The target was a SnoaL-like domain-containing protein from leotiomyceta.

Target sequence: MSYQTTPAFIKYCPNGWDDVRSHPAMAWMEKYTNMFDSRAAFDAPYSDWHTSDYTLHEANGITMSGGEAGWAALKDIYSPFSAHLHDPTFLVWWETGNGWEMIGQADMCANLAAPGGQKKKDRNGNEWDVIIPSAFHFEYVKDDGAKHDGMLLRRTEILADSGPAVVEMMKRGMLKPEELMK

Starting minibinder: MRLSPRQIRKLYRNLELLATVRRRYIAETAGSDDPNDKEIIEEIREVLLKAIRVLEENGVPANFPLD

A model of the two together, with the target as the first chain:
Amino acid sequence: MSYQTTPAFIKYCPNGWDDVRSHPAMAWMEKYTNMFDSRAAFDAPYSDWHTSDYTLHEANGITMSGGEAGWAALKDIYSPFSAHLHDPTFLVWWETGNGWEMIGQADMCANLAAPGGQKKKDRNGNEWDVIIPSAFHFEYVKDDGAKHDGMLLRRTEILADSGPAVVEMMKRGMLKPEELMK
Amino acid sequence: MRLSPRQIRKLYRNLELLATVRRRYIAETAGSDDPNDKEIIEEIREVLLKAIRVLEENGVPANFPLD
């Protein structure tokens, strides 16, 4: 029996993206993350950043298949927030035959659309309604026609405890308990 | 009510989330006399009980402590 010898890059990120952006795969992921965190491109077609066979794997075990359906579902996850930011803390990535694959941890910092509650501080002292430790699994592929540095996202998986956000939404009247069963 | 296997998995995962939310809500409001907090905690219990009944009707044991 043989074992895989493909090397992986492993990096703790005490300074966030600064620790990793010199690597092209991480530079791309930072660009994608900044696009998503800015929310400015939410009206853009899925094909600006995602393959037609893109899949979103949600923390609740649901998979949304297809670029359009996956992109819509991803945006919907973040729809209760007025602002959000992903601050990477630990990243592992490796080259595949046609691009990159990565697993990462980040703090997902967010403000809720409804006011209220006590703010929490992120590691840089900025204030947010919630801060959710999260893990992500991405696959992205090389595509010479891609709009952004020759890469498209093929897969997103999100692993996170949404409990803190759900509690705050219920406290602020944004969400009724019955809505979680629909 | 009869559910498909996919619907059962979705209901079970949503039940787990809501049960966790209830435990967190109780912990965060420990010592509170606010009737709104108590009302929400009880609403969550009622929804959990409904979901447990649906799962049990579909042959899925759902042993979630609610107290």

All structures and binding outcomes here were predicted by computer, not measured.

## Variant 1: N36H

N36, in the binder's second helix, had no lasting contact with the target. Predicted affinity after N36H turned out higher, and this variant became the incumbent, the design to beat. The histidine hydrogen-bonded to the backbone of target M170 and K171 and rested against K171. Its ring probably bridged a gap that asparagine could not.

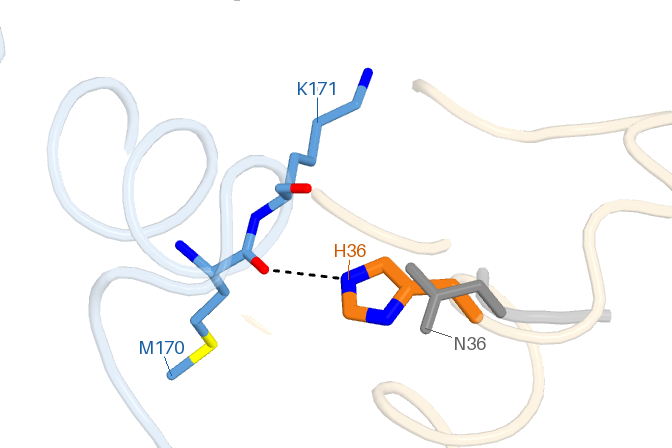
N36H beside target M170 and K171, with the old side chain in gray, the new one in orange and target residues in blue. In every panel, a dashed line is a polar contact in that particular model; the text follows the consensus of the predictions, so the two can differ.

## Variant 2: R13G

R13, in the binder's first helix, hydrogen-bonded to the backbone of target loop residue N60. With R13G installed, predicted binding proved about equivalent, and the incumbent stayed. Glycine made no persistent contact, suggesting that the bond had been worth little.

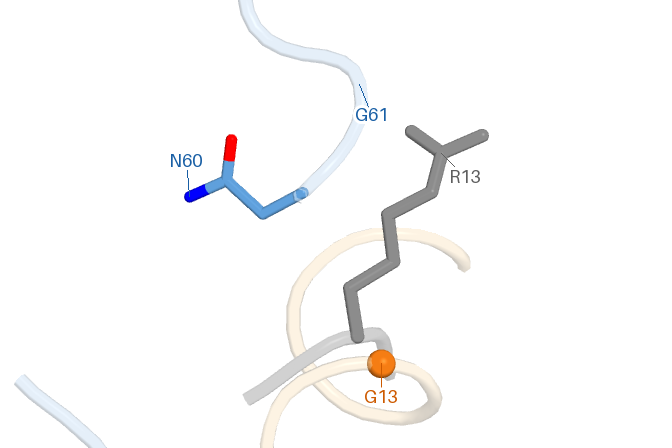
R13G with target N60 and G61.

## Variant 3: V21S

The binder's V21 sat on the first helix against target V166 and M170. Relative to the incumbent, V21S made the predicted interaction far weaker and was discarded. The variant could not be placed on the target with confidence. A small polar serine was probably a poor substitute for valine on this greasy patch.

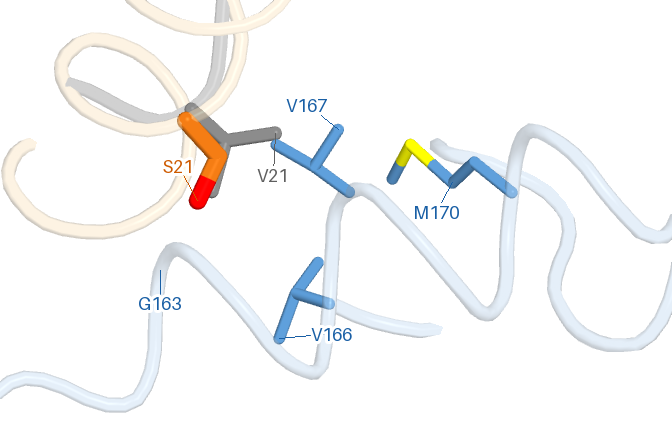
V21S laid onto the earlier design's pose, with target G163, V166, V167 and M170.

## Variant 4: Y25L

One turn along, binder Y25 lay against target V167, M170 and K171. Y25L was a downgrade to predicted binding and was dropped. Leucine still touched V167 and K171 but missed M170, which also lost its packing with binder V21 and its hydrogen bond with binder H36. The tyrosine seemed to support its neighbors' contacts as well as its own.

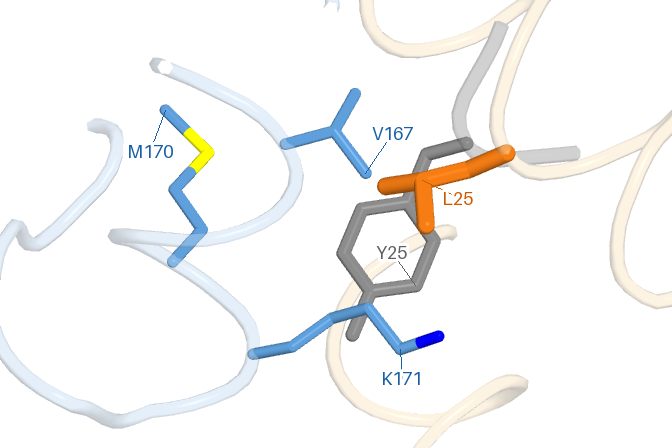
Y25L with target V167, M170 and K171.

## Variant 5: E43D

E43, on the binder's second helix, leaned on target P177. Carrying E43D, the binder was predicted to bind much like the incumbent, which was retained. Aspartate preserved both the charge and the proline contact, so the extra length apparently mattered little.

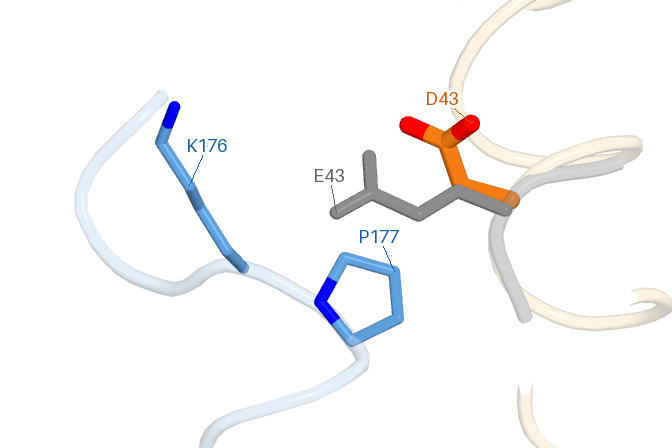
E43D near target K176 and P177.

## Variant 6: R24E

R24, on the binder's first helix, formed a salt bridge with target D161 and touched P164 and V167. Grafting R24E onto the incumbent left its modelled grip about the same, and the mutation was not kept. Glutamate only grazed V167. Since even a charge reversal was tolerated, the salt bridge probably contributed little.

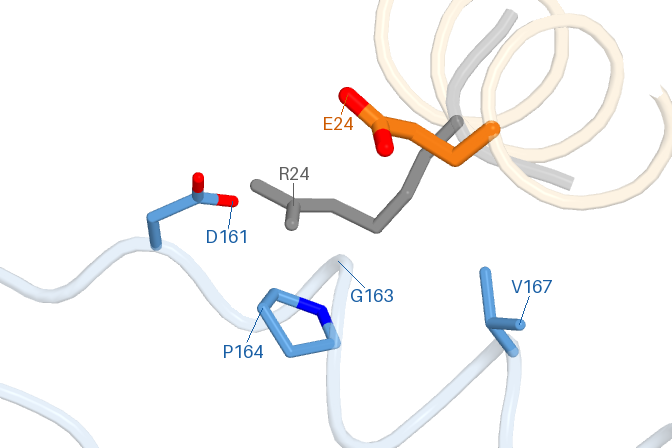
R24E with target D161, G163, P164 and V167.

## Variant 7: Y25R

Y25R replaced the binder tyrosine that covered target V167, M170 and K171. Computed affinity came out far lower, so tyrosine stayed. No reliable binding arrangement emerged. Arginine likely failed to reproduce the ring's packing, and its positive charge may have been unwelcome beside K171.

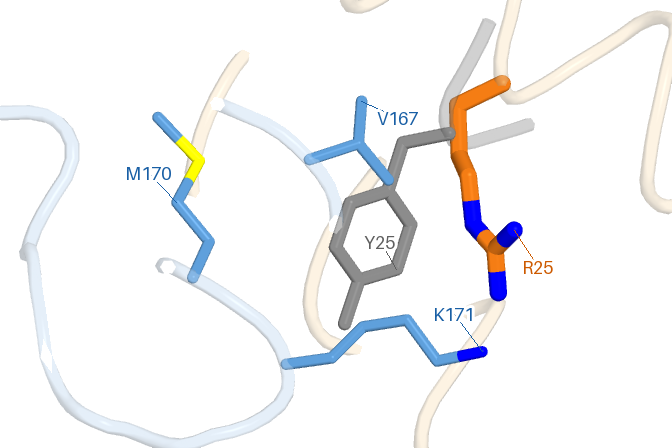
Y25R with target V167, M170 and K171.

## Variant 8: Y25W

Y25W offered the same three target residues a larger aromatic ring in place of the binder's tyrosine. With it installed, the design was a far inferior binder in the prediction and was rejected. Again, the bound position was uncertain. Aromatic character alone was evidently not enough: taken with leucine and arginine, this suggested a site suited to tyrosine's particular size and shape.

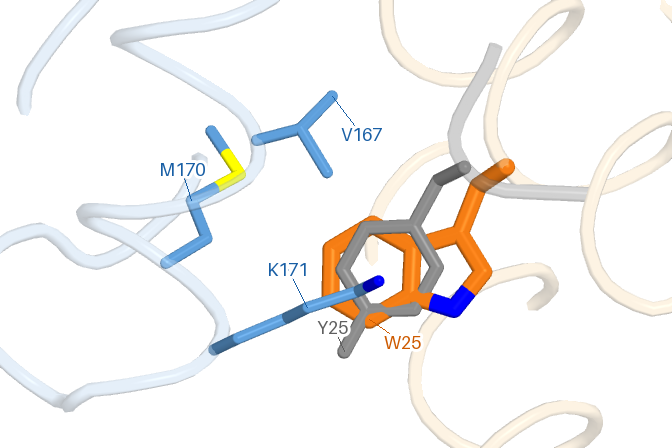
Y25W with target V167, M170 and K171.

## Variant 9: L15A

L15, on the binder's first helix, only brushed target M181. L15A made the predicted interaction stronger than the incumbent's and was carried forward. Alanine brushed M181 just as lightly, so the contacts did not explain the gain. Its strong preference for helices may have helped.

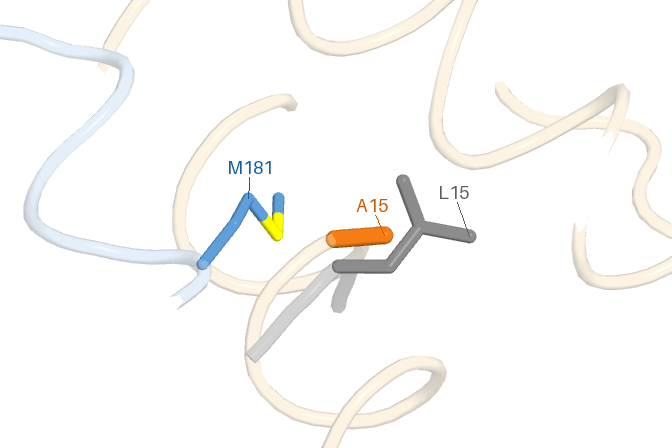
L15A near target M181.

## Variant 10: H36K

Binder H36 hydrogen-bonded to the backbone of target M170 and K171 and lay against K171. H36K amounted to a downgrade in expected binding, and histidine was retained. Lysine made only glancing contact with K171, and binder Y25 lost touch with M170. A flexible, charged chain was probably less able than the ring to hold those backbone bonds.

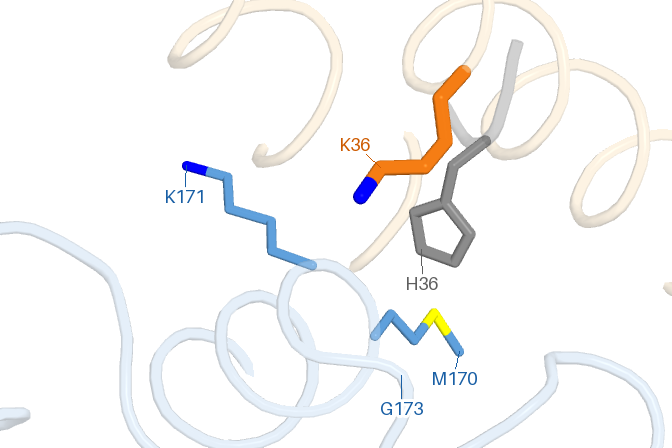
H36K with target M170, K171 and G173.

## Variant 11: I44S

I44, on the binder's second helix, nestled against target M170 and P177. Carrying I44S, the binder was predicted to bind better, and it became the incumbent. Serine kept only the P177 contact. Losing a contact does not explain a gain, though removing a branched side chain may have eased crowding.

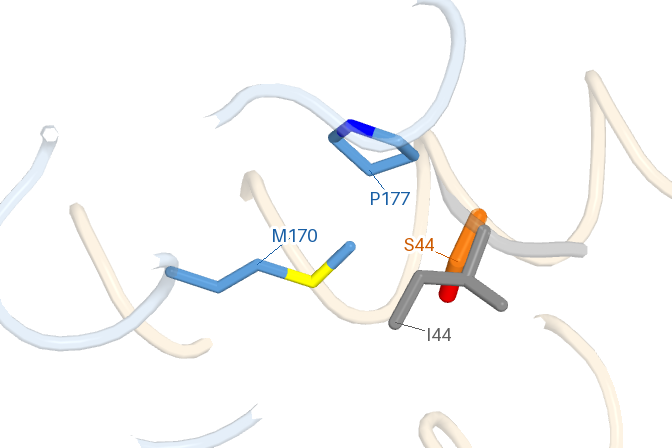
I44S with target M170 and P177.

## Variant 12: H36N

H36N restored the binder's original asparagine in place of the histidine bonded to the backbone of target M170 and K171. Grafting it onto the incumbent loosened the predicted grip, so it was set aside. Asparagine merely skimmed both residues, without the hydrogen bonds. This mirrored the first variant and strengthened the case that those bonds mattered.

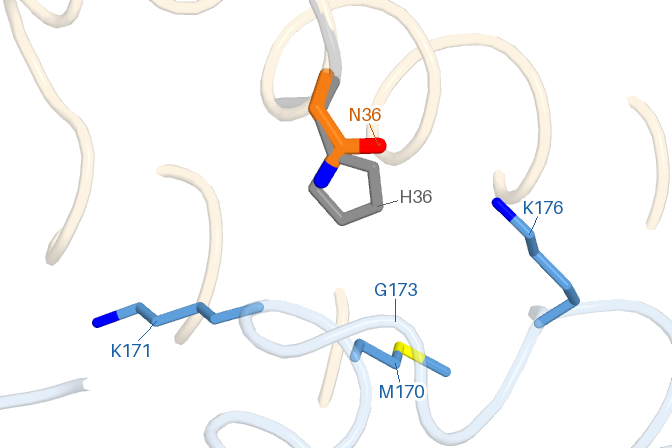
H36N with target M170, K171, G173 and K176.

## Variant 13: N14Y

N14, on the binder's first helix, hydrogen-bonded to the backbone of target L180 and K182 and touched L180 and M181. Predicted affinity following N14Y was lower, and the incumbent stood. Tyrosine retained only the M181 contact. A salt bridge appeared between binder E39 and target K176, but apparently could not make up for losing the compact amide's hold on the target's tail.

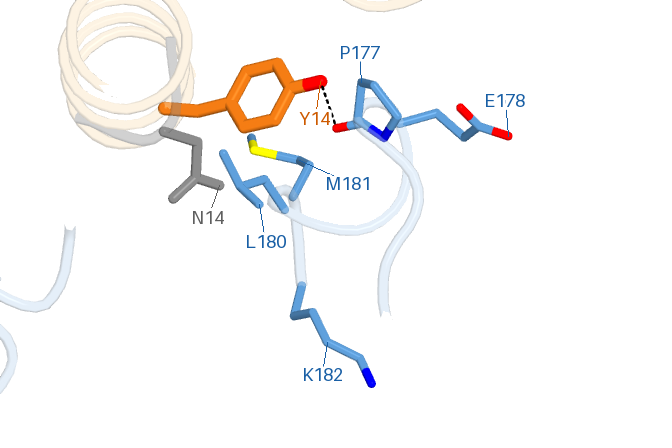
N14Y with target P177, E178, L180, M181 and K182.

## Variant 14: R24S

In the incumbent, binder R24 now rested on target P164 and V167, close to the like charge of target K120. With R24S installed, the design was a roughly equivalent binder in the model, and arginine stayed. Serine scarcely reached V167. As with glutamate, giving up arginine's contacts seemed to cost little.

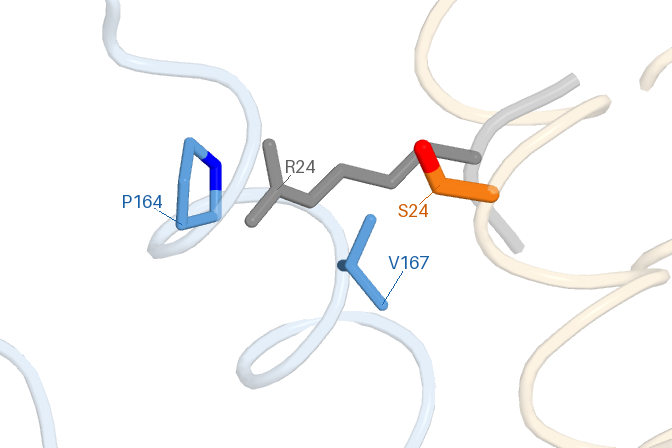
R24S with target P164 and V167.

## Variant 15: L17Y

L17, on the binder's first helix, touched target L180. L17Y made the predicted interaction neither clearly stronger nor weaker, and was not adopted. Tyrosine kept L180, reached target V166 and hydrogen-bonded to target S162, while binder V21 lost a contact with target V167. The gains may have been offset by the cost of stripping water from the hydroxyl.

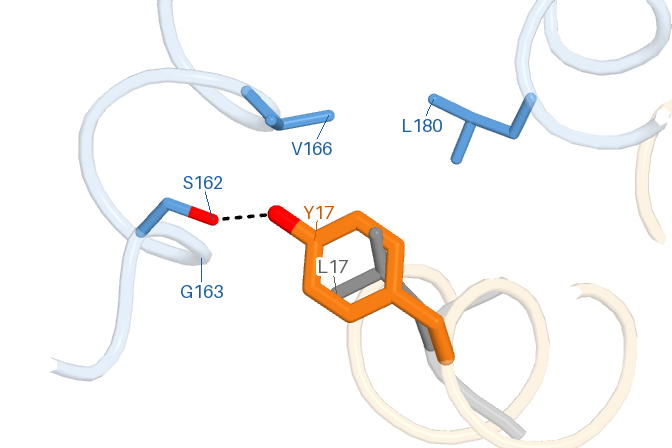
L17Y with target S162, G163, V166 and L180.

## Variant 16: L17F

L17F replaced the same binder leucine, still resting on target L180. It was an upgrade to predicted binding and was kept. Phenylalanine lay across target G163, V166 and L180. Binder V21 again lost target V167, so that loss did not distinguish the two rings. More likely, a plain ring suited this mostly nonpolar surface, with no hydroxyl to accommodate.

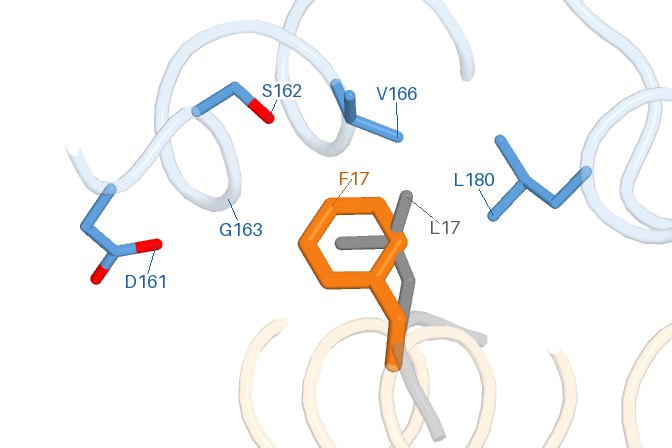
L17F with target D161, S162, G163, V166 and L180.

## The final design

The best design combined L15A, L17F, N36H and I44S. It was predicted to bind far better than the starting minibinder, with a confidently modelled interface.

Final sequence: MRLSPRQIRKLYRNAEFLATVRRRYIAETAGSDDPHDKEIIEESREVLLKAIRVLEENGVPANFPLD

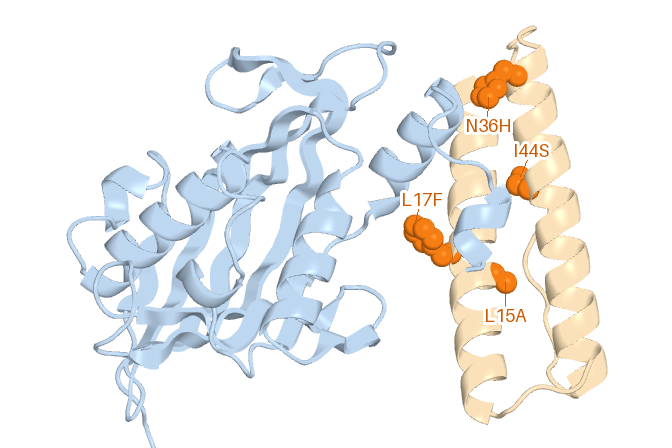
The final complex, with the target in pale blue, the binder in pale orange and side chains that differ from the start as orange spheres.

## What this target wants

The predictions favored closely fitted, largely nonpolar side chains from the binder's first helix over target V166, V167, M170 and L180. That meant phenylalanine at 17, valine at 21 and tyrosine at 25. Binder L18, I40 and V47 added packing around target P177, though none was mutated.

Among polar contacts, the predictions favored histidine at binder position 36, bonded to the backbone of target M170 and K171. They also preferred asparagine to tyrosine at binder position 14, although its backbone bonds were absent from the final model. Smaller residues did better at binder positions 15 and 44, for uncertain reasons, while 13, 24 and 43 tolerated the mutations tried.

The binder changes to avoid, by these predictions, were above all serine at 21 and arginine or tryptophan at 25, followed by leucine at 25, lysine or asparagine at 36, and tyrosine at 14.